# Reshaping a minibinder against DprA

The target was the DNA-processing protein DprA from Campylobacterales, possibly a single domain of it: MIDKIDFHIKELDSMKKYPKELFYIGNKNILQKRKVSIVGSRKPNLYSQKMTHLLSQGLAQRDIVVVSGAAIGVDSIAHKAAKAQNTIAVVANGLDIKYPAINKRLIEEIETKGLMLSSYKEGEKARNYSFVQF

The starting design was a 92-residue minibinder: MSSSSSSKSSRILKFGTKSKDSKKYNYIYVLLNKDVSEAKEEFKKYEKKKGGNNVVVVPASSDFSKEDLEELKEFFRSTLAKGGPVEIEEED

The site combined a target strand, K35 to V39, with a largely nonpolar helix face running from Y47 to R62. The binder's third strand paired with that strand, its second helix covered target M51, L54 and L55, and its first two strands reached target Y47. Binder F64 and D68 met target R34 at one edge.

All structures and effects on binding described here were computed rather than measured. Each variant was built on the current lead, the best design up to that point, and compared with it.

## The third strand and second helix

Introducing F15I and L72V into the binder lowered its predicted affinity. F15, in the first strand, had grazed target Y47, while L72, in the second helix, had brushed target V36, L59 and I64. Neither smaller replacement kept a lasting contact, so lost nonpolar reach was a plausible cost at either site.

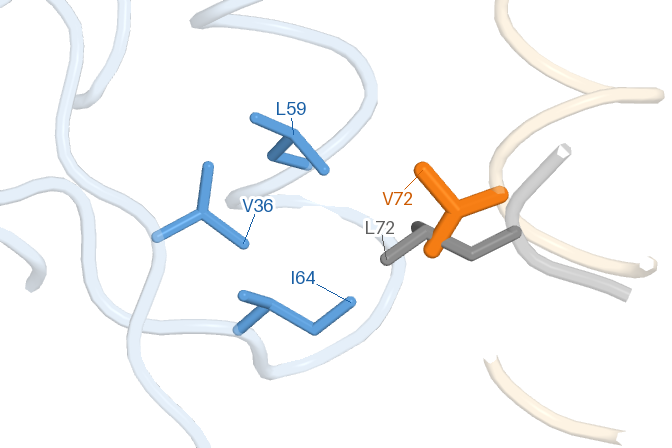
Binder L72V beside target V36, L59 and I64, with the old side chain gray, the new one orange and target residues blue. These views use one predicted model apiece and draw its polar contacts as dashes; the text goes by what most predictions agree on, which may be fewer bonds.

With A60V, at the end of the third strand, came a predicted improvement in binding. Alanine had touched target K35 and hydrogen-bonded to its backbone; valine lay against target V36 instead, and binder V57 gained a backbone bond with target V39. Valine suits β-strands and may have settled the pairing. This variant became the current lead.

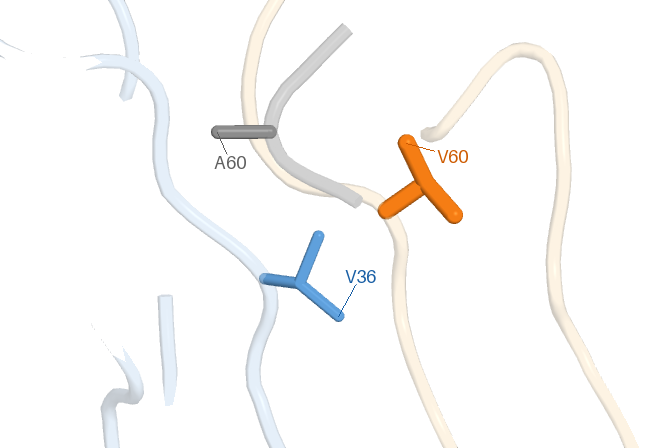
Binder A60V and target V36, with the old binder laid onto the new pose.

V57I with L80E appeared strongly detrimental to predicted binding. In the third strand, I57 kept the backbone bond to target V39 but no longer nestled against it. In the second helix, E80 retained target M51 and hydrogen-bonded to target Y47, but lost leucine's contact with target L55. A carboxylate on this oily face was the likelier culprit, though it was not isolated.

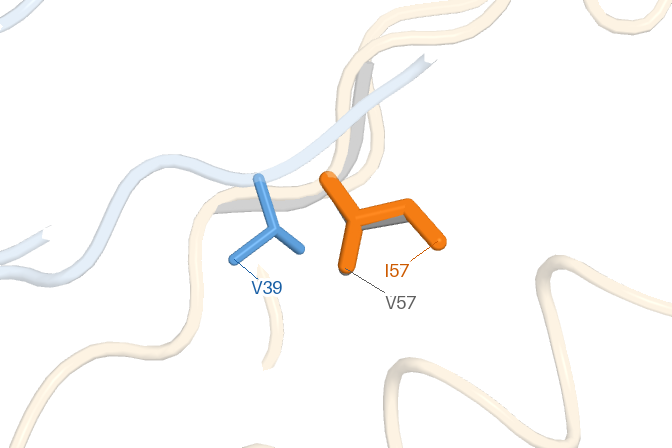
Binder V57I next to target V39.

T17Y, F75A and K82F together left a much weaker binder in the model. Position 17, in the first strand, stayed against target Y47. In the second helix, F75 had covered target L55, G58, L59 and R62, whereas alanine only skimmed R62; F82 gave up lysine's contact with target L54 and just reached target K50. Removing the broad ring at 75 probably mattered most.

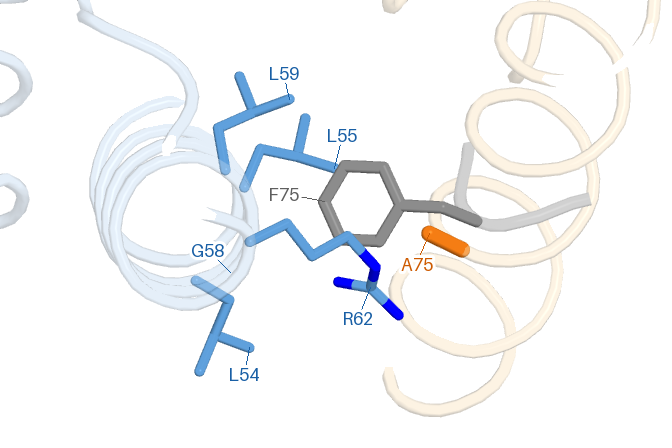
Binder F75A facing target L54, L55, G58, L59 and R62.

## Around target Y47 and M51

Against the current lead, N26L, V58I and G83E were predicted to give a poorer binder. In the second strand, L26 traded asparagine's hydrogen bond to target N45 for wider contact across target Y47, S48 and M51. I58 remained as loosely engaged as valine had been. In the second helix, E83 met target Y47 and M51 and formed a salt bridge with target K50. The added contacts did not explain the decline.

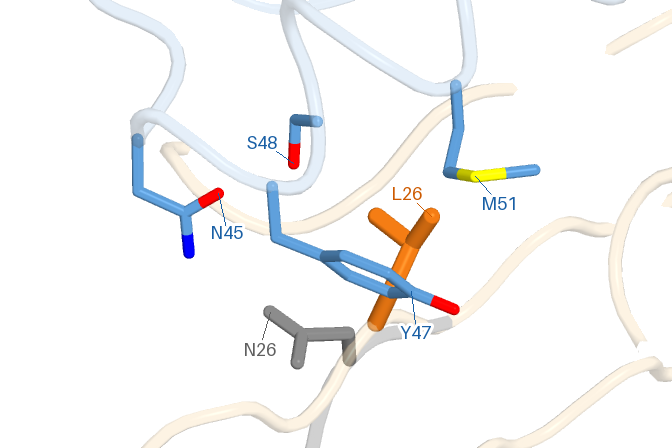
Binder N26L among target N45, Y47, S48 and M51.

T79F and G83Y, both in the second helix, made a poorer binder by prediction. F79 added target M51 to threonine's contacts with target L54 and L55, and Y83 also reached L54, which glycine had not. Binder V57 and S62 lost contacts elsewhere, so two neighboring rings may have disturbed the fit.

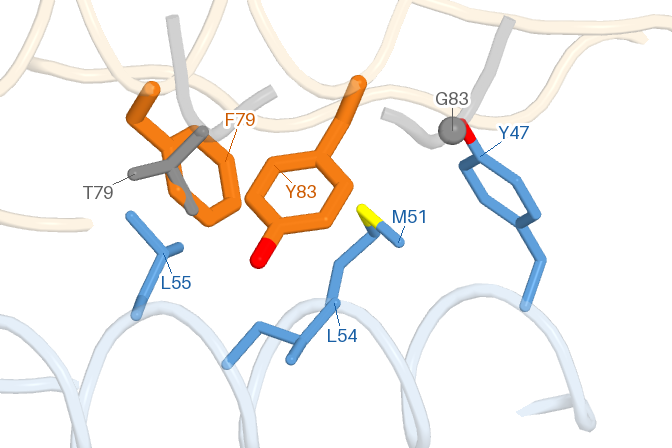
Binder T79F and G83Y over target Y47, M51, L54 and L55.

Introducing N26D and L72M reduced the computed affinity. Aspartate preserved asparagine's contacts with target N45 and Y47, and methionine pressed more firmly on target L59 and I64 than leucine had. Nearby, binder N53 lost its contact with target P44 and its hydrogen bond to target S48, but neither mutation could be singled out.

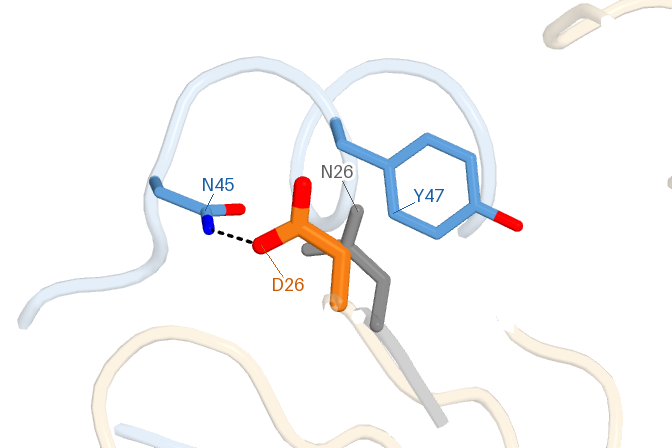
Binder N26D beside target N45 and Y47.

## The R34 edge and the helix face

Combining V58N, F64E and F75Y brought a steep predicted decline in binding. N58 formed a backbone bond with target S37, which valine had only grazed. E64, in the loop after the third strand, exchanged nonpolar contacts with target R34, V36 and I64 for a salt bridge to R34. Y75 kept phenylalanine's contacts and added hydrogen bonding to the target helix backbone. The pose shifted, suggesting that the new polar groups fitted the original arrangement poorly.

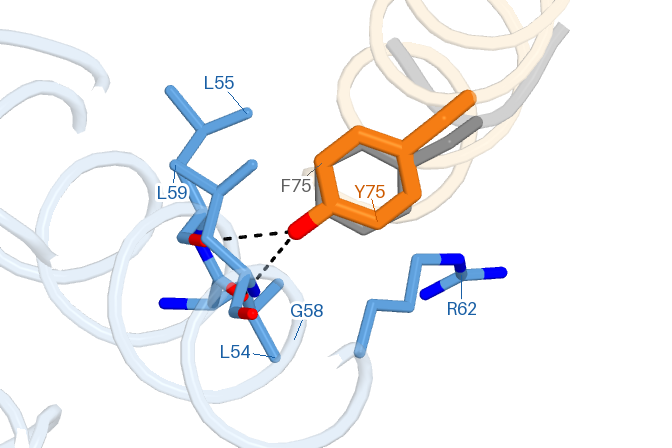
Binder F75Y against target L54, L55, G58, L59 and R62.

N26L alone appeared detrimental to modelled binding. Leucine again spread over target Y47, S48 and M51 and gave up the hydrogen bond to target N45, while binder I28 lost Y47 and binder V56 lost S48. In this background, leucine seemed to displace its neighbors' contacts as much as add its own.

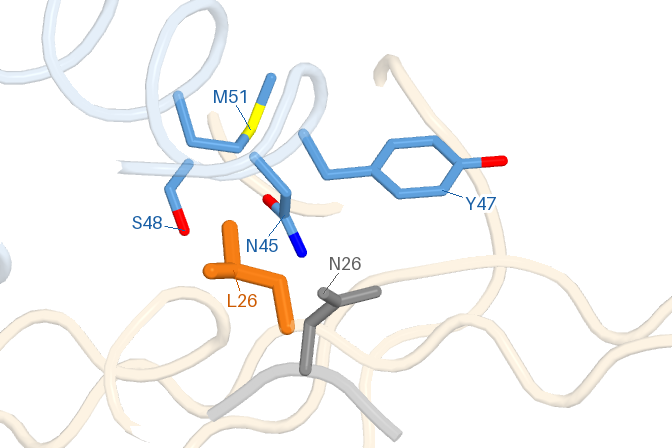
Binder N26L with target N45, Y47, S48 and M51.

F64V left the binder weaker in the prediction. The loop phenylalanine had rested on target R34, V36 and I64, and valine held none of them consistently. Being nonpolar was evidently not enough here; the patch seemed to require the ring's reach.

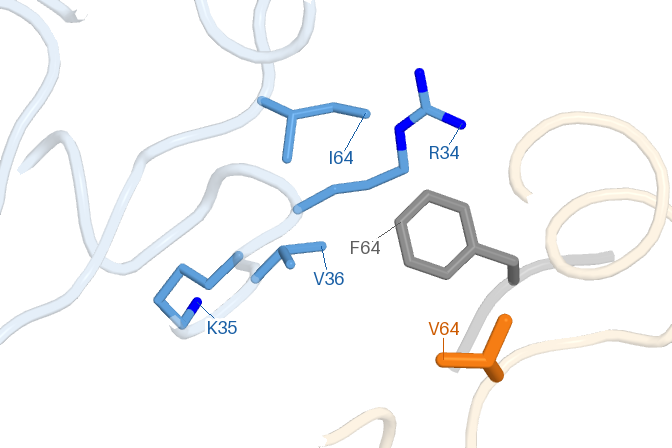
Binder F64V near target R34, K35, V36 and I64.

Against the current lead, F75R with L80K was predicted to give a far poorer binder. No reliable bound arrangement emerged, so the new contacts could not be read. Both mutations put positive charge where nonpolar side chains had covered target L55, and R75 might also have been repelled by target R62.

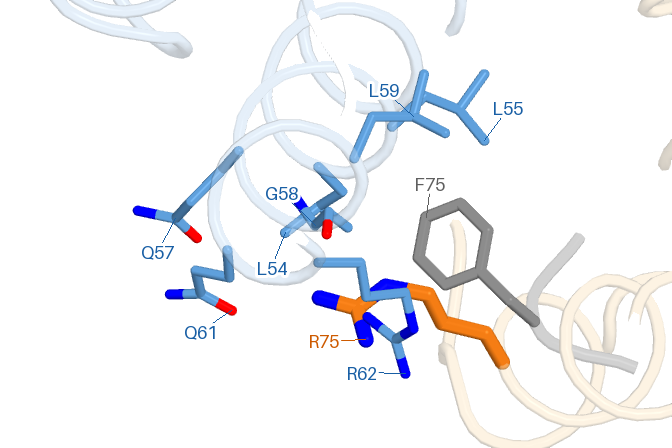
Binder F75R near target L55, G58, L59 and R62, with the variant laid onto the earlier design's pose.

I28W, S61V and L72M made the modelled binder much poorer. In the second strand, W28 extended isoleucine's contact with target Y47 to S48, M51, T52 and L55. V61, in the loop, and M72 firmed up glancing contacts, with target E11 and K35 and target L59 and I64 respectively. However, binder N53 lost its hold on target P44, N45 and S48, perhaps because the bulky indole pushed that loop away.

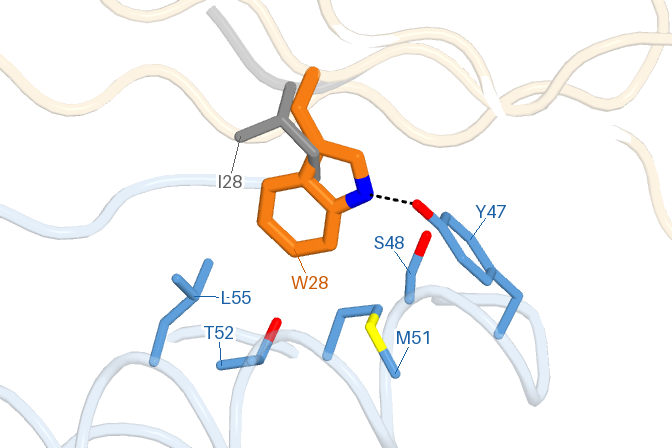
Binder I28W across target Y47, S48, M51, T52 and L55.

## The strand pairing and its flanks

Introducing P59A and G83Y raised the predicted affinity. A59, in the third strand, kept the backbone bond to target S37 without proline's side-chain contact, and binder V36 gained contacts with target S37 and V67. Y83 covered target K50, M51 and L54, where glycine had offered little. Removing proline may have relaxed the strand, and tyrosine may have fitted better beside T79 than beside F79, though neither was tested alone. Both mutations entered the current lead.

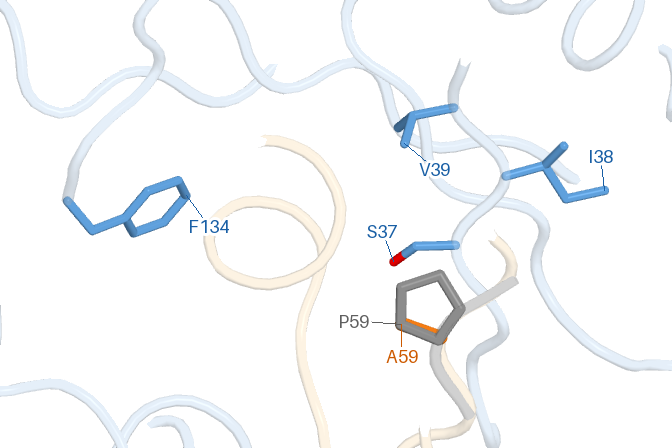
Binder P59A alongside target S37, I38, V39 and F134.

With N26L, F43V and D63S came a sharp fall in computed binding. This time L26 found no stable partner to replace target N45 and Y47. In the first helix, V43 touched target V39 and G40, where phenylalanine had spanned G40 and S41. Loop residue S63 removed a like charge near target E11 but weakened contact with E11 and R34. Thinner contact at several sites was a plausible cause.

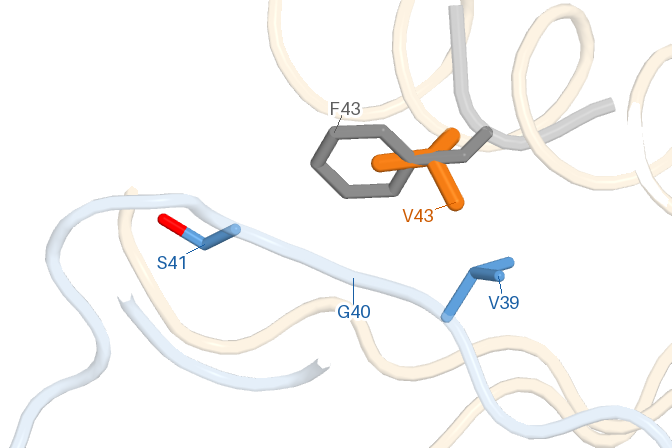
Binder F43V beside target V39, G40 and S41.

Y25K, N26L and V55F together appeared beneficial to predicted binding. Loop position 25 had no lasting target contact before or after, and third-strand position 55 still only skimmed target G40 and S48. L26 again exchanged the bond to target N45 for target Y47, S48 and M51, but now binder K23 and K24 reached Y47 and binder I28 gained M51. Since N26L alone had scored worse in an earlier lead, its surroundings probably mattered. All three mutations were carried forward.

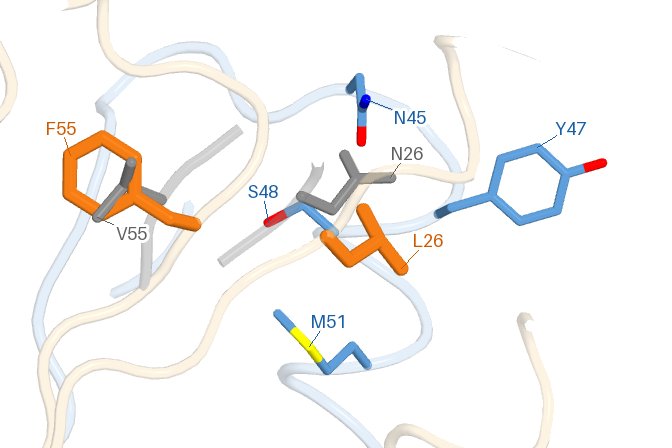
Binder N26L and V55F, with target N45, Y47, S48 and M51.

## The D63 loop, third strand and first helix

D63L left an about equally good binder in the model. Aspartate had touched target R34 while sitting near the like-charged target E11; leucine touched both without that repulsion. The charge pairing seemed to cost little, and the current lead kept D63.

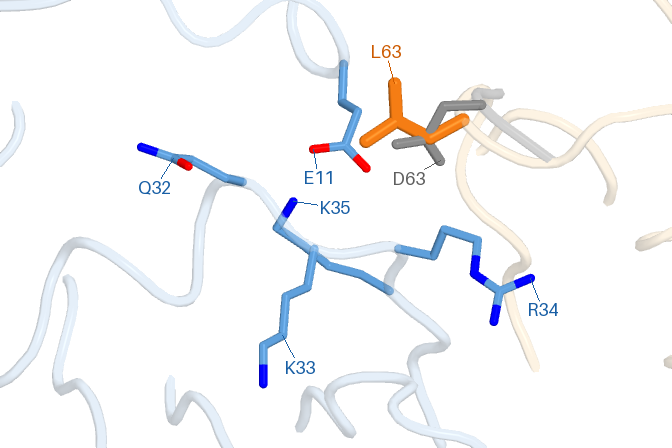
Binder D63L near target E11, K33, R34 and K35.

Against the current lead, V57I and A59Y were predicted to give a much poorer binder. Both third-strand residues kept their backbone bonds and added side-chain contacts, I57 with target V39 and Y59 with target S37 and F131. Binder V36, however, lost target S37 and V67, suggesting that extra bulk on the strand crowded out the first helix.

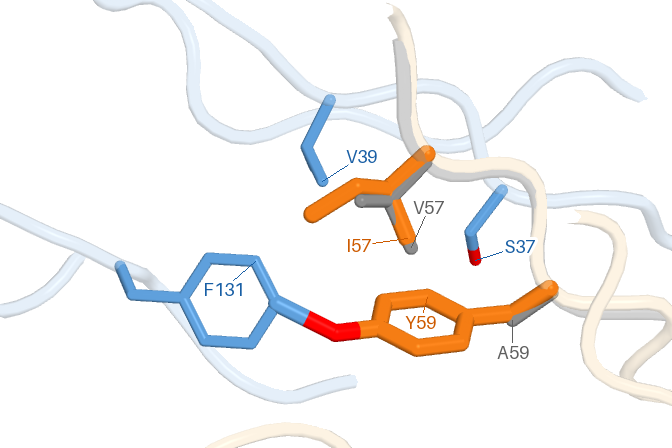
Binder A59Y and V57I against target S37, V39 and F131.

K40L and V56A made the binder far poorer by prediction. In the first helix, K40 had lain against target V39 and formed a salt bridge with target D75; leucine lost the bridge and scarcely reached V39. In the third strand, alanine surrendered valine's contacts with target M51 and V74. Either loss could have been costly.

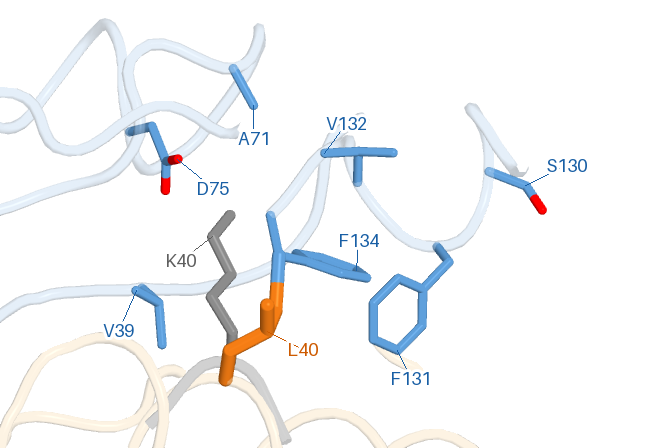
Binder K40L near target V39, D75 and F131.

## The assembled interface

The best design carried Y25K, N26L, V55F, P59A, A60V and G83Y. It was predicted to bind far better than the start, with a confidently modelled interface: MSSSSSSKSSRILKFGTKSKDSKKKLYIYVLLNKDVSEAKEEFKKYEKKKGGNNFVVVAVSSDFSKEDLEELKEFFRSTLAKYGPVEIEEED

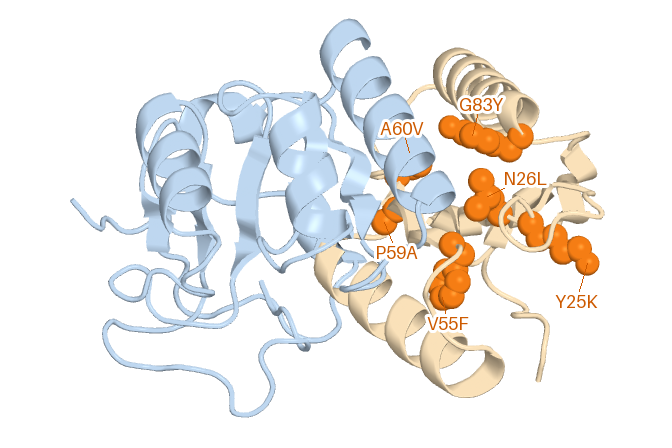
The final complex, with the target pale blue, the binder pale orange and side chains that differ from the start as orange spheres.

## What the target wants

The predictions favored backbone pairing with target K35, S37 and V39, supplied by binder S61, A59 and V57, with compact side chains along the strand. Valine at binder 60 was the only improvement isolated by a single mutation. Variants with bulkier residues at 57 or 59 fared badly, although always with another change present.

Across the target helix, the predictions favored nonpolar cover from binder F75, F76, T79, L80 and Y83. Variants that shrank F75 or put charge at 75 or 80 were among the poorest. Leucine at binder 26 suited target Y47 and M51 only in some backgrounds, and succeeded alongside K25 and F55.

At the edges, the predictions favored a large ring at binder 64 over target R34, V36 and I64, while binder 63 tolerated either aspartate or leucine. They also supported, less directly, keeping binder K40 opposite target D75 and binder V56 against target M51 and V74. Above all, they argued against adding bulk or polar bonds at the expense of neighboring contacts.